The target is the FlgN protein from Treponema.

Target sequence: MNFTENHRADLAEVLVNLEGVLDAILVKQNEIHECVRERRWSDLEENLCKIRTLSDSFVNLDKKREILAGDDKSIYMDKNISPVFTSVRSKLMKSKIENEALAKYVQSAQKFVYGVIERCTPQQRTPVYTRTGQLRKSSAPSLIVNAVF

Starting minibinder sequence: MSKMSKVKLAIIFLMIILAYFLKKFNAVFSDWEDFDSDDSDDSEEEEEVLKKAKELAEAAEKLFEELEN

In silico complex, binder last:
Amino acid sequence: MNFTENHRADLAEVLVNLEGVLDAILVKQNEIHECVRERRWSDLEENLCKIRTLSDSFVNLDKKREILAGDDKSIYMDKNISPVFTSVRSKLMKSKIENEALAKYVQSAQKFVYGVIERCTPQQRTPVYTRTGQLRKSSAPSLIVNAVF
Amino acid sequence: MSKMSKVKLAIIFLMIILAYFLKKFNAVFSDWEDFDSDDSDDSEEEEEVLKKAKELAEAAEKLFEELEN
């Protein structure tokens, strides 16, 4: 048994595991979509926790894939690897499109957050503070908004 | 703090968590996009997901308009 056969078998196994985790991610992305659409916020929180765990698993398996393949892109053309590699890539592109859909929802939420922050900004009250030892400039919570972005 | 304010804060926190996930997972897509893909034959599924995305964005706008009233 040579080392190349062992690496191919290990790589194929990692790709199958990546596909399985990605299938679970796609299911959770659809459930998150439904939770948002139906305003099921408790279910959304639960599903966000679960998809975080799945994402971490995918990233760890993907690191193993990189180590096993090295810089040799031609290994993905192998007869025994190509079908599962193509399946993972196709499902990952579907996952990317679903993430883009969810990002549009987040963009709408950003408009709401900016409106709330603007109404709560003490800039309209700044003249009151000048005579009492003014100690601040702008107090907008831009760190929260940046975390959303 | 009113009931409406608590609902707004909960939704904002959930949106922060969602945005964090989206940002973190986008790096994975970038790594895989470097592979040449000739079998991007998913335009029908892609279009269906984009339609759902438009519906979701409209639902979000309606929700946040209701919360402002």

Every structure here is computed, and every effect on binding is judged from those models rather than measured.

Our first design puts glycine in place of the binder's Ile16, a first-helix residue that grazes target Val148, and lysine in place of Ala53, which rests against target Lys104 from the second helix. The pair is predicted to stabilize the complex greatly. Gly16 makes no lasting contact, while Lys53 stays against Lys104 and forms a salt bridge with target Glu100. That charge pairing is the likelier cause, though the mutations arrive together. This design becomes the template, the best so far, on which we build.

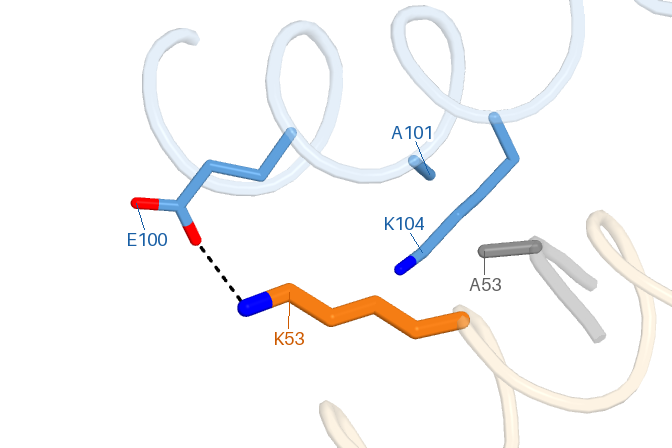
Lysine in place of Ala53 near target Glu100, Ala101 and Lys104, with the old side chain gray, the new one orange and target residues blue. Each close-up shows one of several predicted models, with close polar atoms joined by dashes; a bond that most other predictions lack is treated as absent in the text.

Next, in the first helix, come serine in place of Phe29 and isoleucine in place of Asp34. Phe29 lies across target Leu92, Ser95, Lys96 and Asn99, while Asp34 just brushes Lys73. This design is predicted to destabilize the complex. Ile34 remains peripheral, and Ser29 reaches only Leu92, so the surface left uncovered by the ring probably matters.

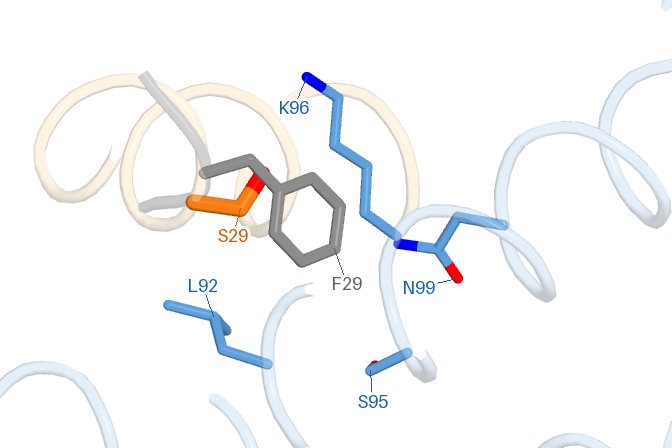
Serine in place of Phe29, with target Leu92, Ser95, Lys96 and Asn99.

Now take glutamine in place of that same Phe29, with glutamate in place of Phe64, a second-helix ring lying on target Ser108, Ala109 and Phe112. Again the mutations are predicted to destabilize the complex. Gln29 hydrogen-bonds to target Ser95 and touches Lys96, and Glu64 keeps only Phe112. The new bond seems a poor trade for the aromatic packing lost.

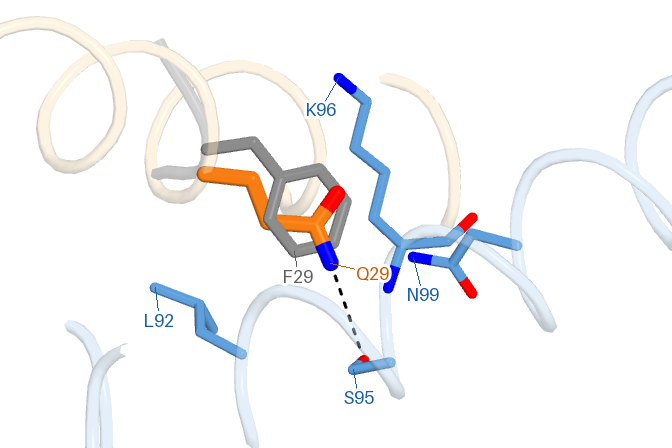
Glutamine in place of Phe29, beside target Leu92, Ser95, Lys96 and Asn99.

The next design has glutamine in place of the noncontacting Gly16, isoleucine in place of Phe29, and methionine in place of Phe35, a loop residue against target Lys73, Tyr76 and Phe85. Predicted stability is essentially unchanged, so we keep the template. Gln16 stays clear of the target, Ile29 touches its Ser95 and Lys96, and Met35 meets Arg65 and Phe85. Other sizeable hydrophobic side chains can apparently stand in for these rings.

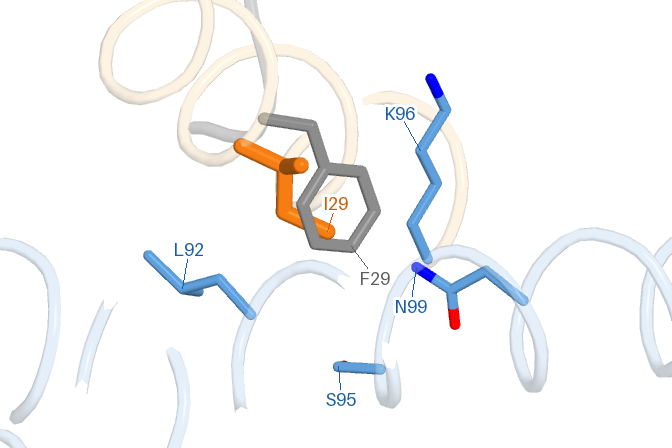
Isoleucine in place of Phe29, with target Leu92, Ser95, Lys96 and Asn99.

Along the first helix, consider glutamate in place of both Leu14 and Leu22, plus leucine in place of Phe29. Leu14 nestles among target Trp41, Leu44, Glu45 and Leu48, and Leu22 against Asn99, Leu102 and Ala103. The combination is predicted to destabilize the complex severely, and no reliable binding arrangement emerges. Burying negative charges on largely hydrophobic surfaces is the likely cost.

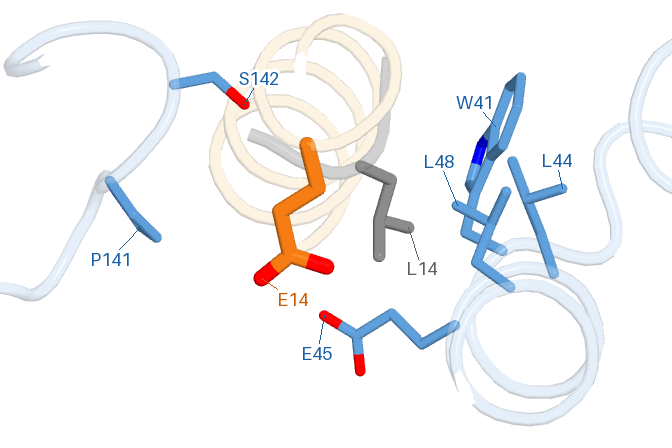
Glutamate in place of Leu14, near target Trp41, Leu44, Glu45 and Leu48.

Here is a single mutation, valine in place of Phe25, whose ring reaches from the first helix to target Ile25, Ser55 and Phe58. On its own, it is predicted to destabilize the complex greatly. Val25 loses those partners and only skims target Ser95 and Asn99. Valine is hydrophobic too, but presumably too short to fill the site.

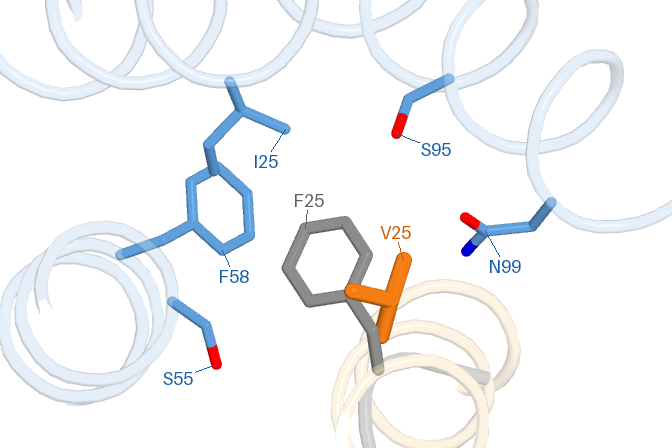
Valine in place of Phe25, among target Ile25, Ser55, Phe58, Ser95 and Asn99.

On the second helix, we have threonine in place of Ala60, which sits against target Tyr105. This too is predicted to destabilize the complex greatly, leaving the binder's placement uncertain. There may be room for little more than a methyl group here, and threonine's branched side chain also suits helices less well.

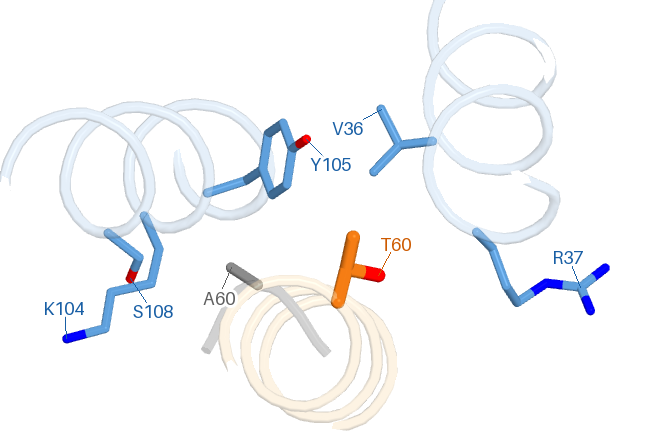
Threonine in place of Ala60, with target Val36, Lys104, Tyr105 and Ser108.

Now glutamate in place of Leu22, the neighbor of target Leu102, comes with valine in place of Phe35, the loop's contact with Tyr76 and Phe85. The pair is predicted to destabilize the complex sharply, and the model finds no dependable fit. Both designs with Glu22 fare this way, which points to buried charge, although shortening residue 35 could contribute.

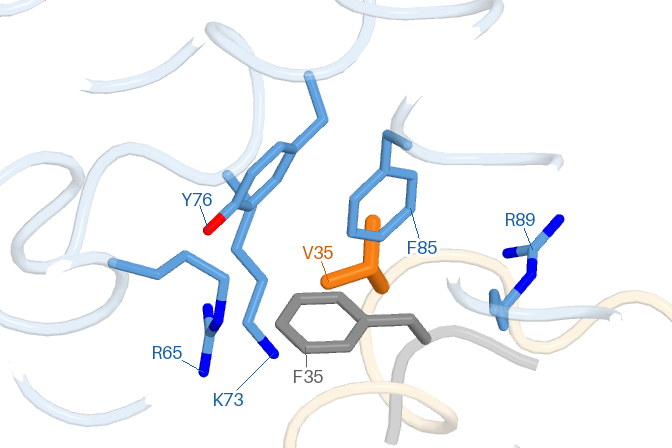
Valine in place of Phe35, near target Lys73, Tyr76 and Phe85.

Next we see proline in place of Leu22, tyrosine in place of Phe29, and serine in place of Lys53. The first two positions face the target helix bearing Lys96 and Leu102, and Lys53 pairs with its Glu100. Together they are predicted to destabilize the complex heavily, with no trustworthy structure to inspect. Proline may disrupt the first helix, and serine cannot form the salt bridge.

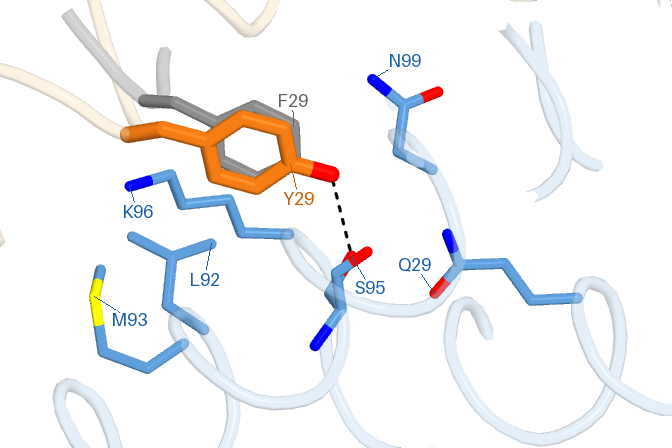
Tyrosine in place of Phe29, with target Leu92, Ser95, Lys96 and Asn99.

This design carries phenylalanine in place of Glu33, arginine in place of Lys52, and isoleucine in place of Leu56. First-helix Glu33 pairs with target Lys96. On the second helix, Lys52 pairs with target Glu98, and Leu56 touches His33, Ala101 and Lys104. The set is predicted to destabilize the complex. Arg52 keeps its salt bridge, and Ile56 keeps its neighbors and adds target Tyr105. Phe33 gives up its charge pair to lie on target Arg89, Leu92 and Met93, which may be the costly exchange.

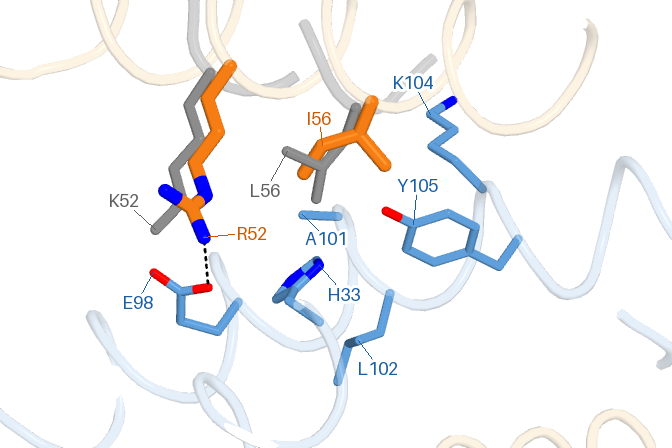
Isoleucine in place of Leu56 and arginine in place of Lys52, near target His33, Glu98, Ala101 and Tyr105.

Now take arginine in place of Lys8, alanine in place of Leu18, and leucine in place of Lys53. In the first helix, Lys8 hardly reaches target Phe112, whereas Leu18 lies between Leu48 and Val106. Lys53 is the partner of target Glu100. These mutations are predicted to destabilize the complex greatly, and no convincing arrangement results. A cavity at 18 and the missing charge at 53 are both plausible causes.

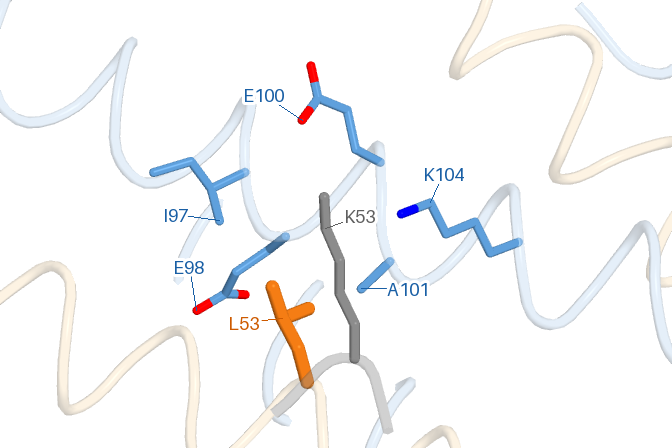
Leucine in place of Lys53, with target Glu100, Ala101 and Lys104.

Then come lysine in place of Leu18, tyrosine in place of Phe25, and histidine in place of Ala60, at positions touching target Val106, Phe58 and Tyr105, respectively. This design is also predicted to destabilize the complex severely, and the binder cannot be placed reliably. A buried charge, a buried hydroxyl or crowding at 60 could each be responsible.

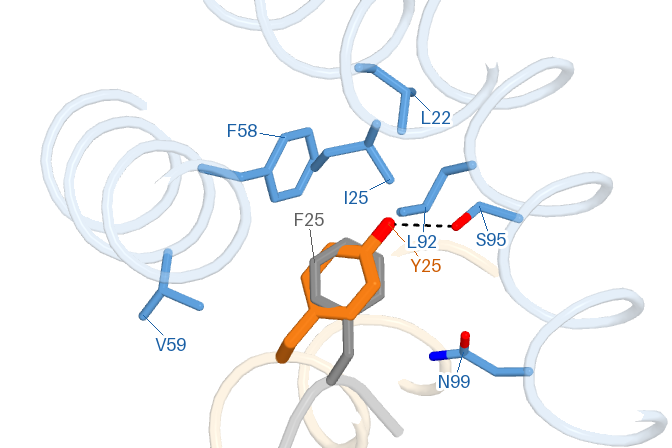
Tyrosine in place of Phe25, among target Leu22, Ile25, Phe58 and Leu92.

Consider tyrosine in place of Phe21, which meets target Ile51 and Ser55 from the first helix. With it come leucine in place of Phe29, beside target Lys96, and glutamine in place of Leu56, beside His33 and Ala101. The trio is predicted to destabilize the complex. Tyr21 hydrogen-bonds to target Gln29 and Asn99, and Gln56 to His33. But Gln56 leaves target Ala101 and Lys104, and Leu29 retains only Leu92 and Lys96. The added bonds apparently fail to repay the lost packing.

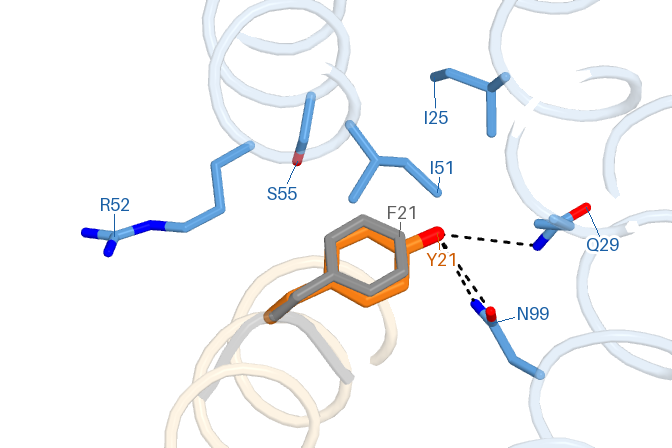
Tyrosine in place of Phe21, with target Gln29, Ile51, Ser55 and Asn99.

Here we have just leucine in place of Glu48, a second-helix residue with no persistent target contact. The mutation is predicted to stabilize the complex. Leu48 settles against target Ile97, so a hydrophobic contact may help, as may removing a negative charge. This design is our new template.

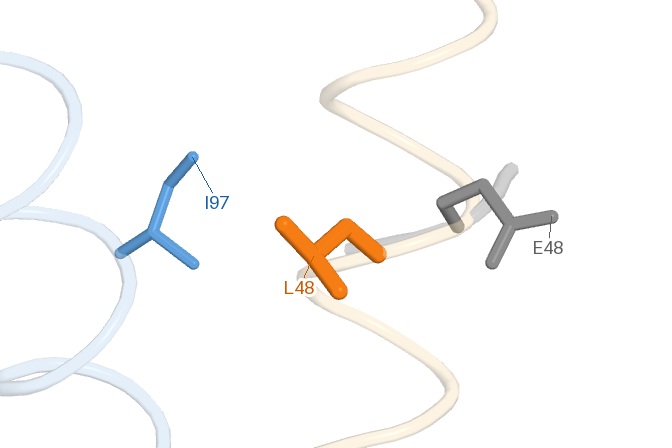
Leucine in place of Glu48, beside target Ile97.

On that template come glutamine in place of Ile17, isoleucine in place of Leu48, and arginine in place of Lys52. First-helix Ile17 touches the target's own Leu48. The binder's Leu48 touches target Ile97, as does Lys52, which also meets His33 and pairs with Glu98. The combination is predicted to stabilize the complex further, and it becomes the template. Yet Gln17 only grazes target Leu48 and Arg52, Ile48 has no lasting contact, and the binder's Arg52 keeps just the salt bridge. These contacts do not explain the gain.

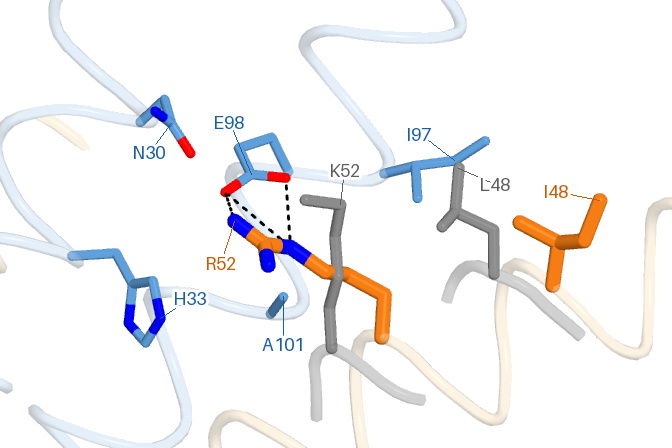
Arginine in place of Lys52 and isoleucine in place of Leu48, near target His33, Ile97 and Glu98.

Next is arginine in place of Asp31, a first-helix residue close to the like-charged target Asp62, with glutamate in place of Ala59, which touches target Tyr105 from the second helix. The complex is predicted to be about as stable as before, and the template stays. Arg31 forms a salt bridge with Asp62, while Glu59 hydrogen-bonds to target His33 and Tyr105 and touches Arg37. Perhaps these polar contacts barely offset the cost of shedding water.

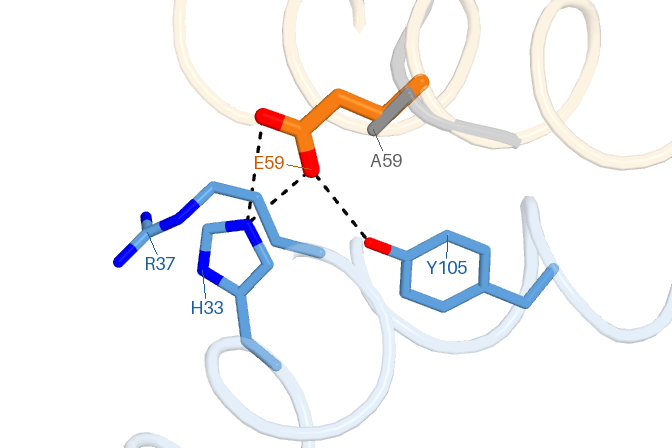
Glutamate in place of Ala59, with target His33, Arg37 and Tyr105.

Now we have tryptophan in place of Ala19, serine in place of Phe29, and glutamine in place of Glu55. First-helix Ala19 touches target Val106, Phe29 spans Leu92 to Asn99, and second-helix Glu55 brushes His33. The design is predicted to destabilize the complex greatly. Trp19 lies on target Val106 and Gln107, Gln55 hydrogen-bonds to His33, and Ser29 again reaches only Leu92. Losing the ring probably hurts, and tryptophan's bulk may add strain.

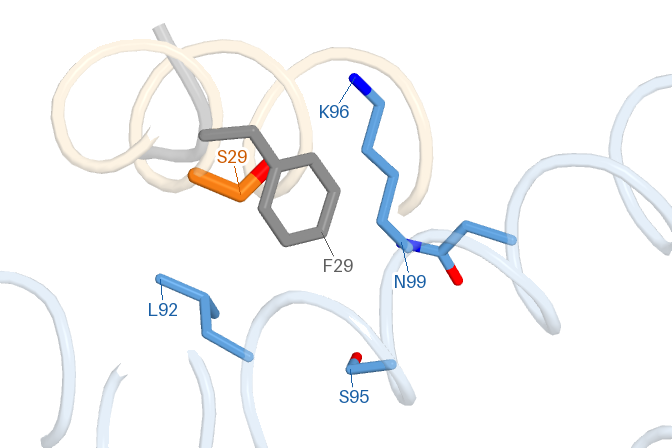
Serine in place of Phe29, near target Leu92, Ser95, Lys96 and Asn99.

Take tyrosine in place of Phe29, alanine in place of Lys53, and serine in place of Glu68. Phe29 covers the patch around target Ser95, Lys53 pairs with Glu100, and Glu68 rests on Phe112 from the end of the second helix. These mutations are predicted to destabilize the complex. Tyr29 preserves the packing and adds hydrogen bonds to target Ser95 and Asn99. Ala53, however, loses the salt bridge, and Ser68 scarcely reaches Phe112, so those changes are the likelier culprits.

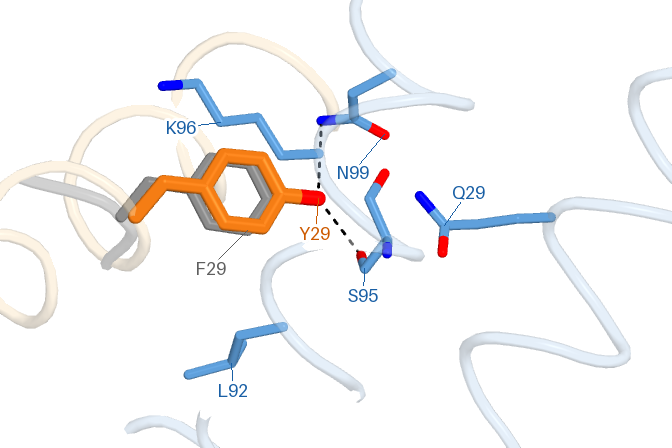
Tyrosine in place of Phe29, beside target Leu92, Ser95, Lys96 and Asn99.

The best design overall is therefore the template carrying Gly16, Gln17, Ile48, Arg52 and Lys53. Its interface is modelled with confidence, and it is predicted to form a far more stable complex than the starting binder.

Final sequence: MSKMSKVKLAIIFLMGQLAYFLKKFNAVFSDWEDFDSDDSDDSEEEEIVLKRKKELAEAAEKLFEELEN

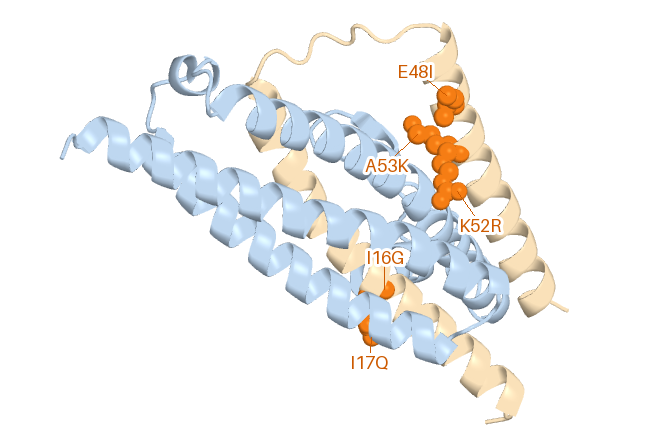
The whole final complex, with the target pale blue, the binder pale orange and side chains that differ from the start as orange spheres.

So what does this target want? The predictions favor a hydrophobic face on the binder's first helix, with leucines at 14, 18 and 22 and phenylalanines at 21 and 25. The clearest case is Phe25, against target Ile25 and Phe58. Positions 29 and 35 seem to need hydrophobic bulk, though not necessarily a ring. Binder Trp32, never varied, lies among target Phe85, Val88 and Leu92.

On the second helix, the predictions favor a small alanine at 60 against target Tyr105, hydrophobic residues at 56 and 64, and leucine or isoleucine over glutamate at 48. Charges are favored where they have partners: positive at 52 and 53 for target Glu98 and Glu100, and negative at 33 for Lys96. The models argue against charge or proline in the hydrophobic face, shrinking its large side chains, crowding position 60, and trading packing for extra hydrogen bonds.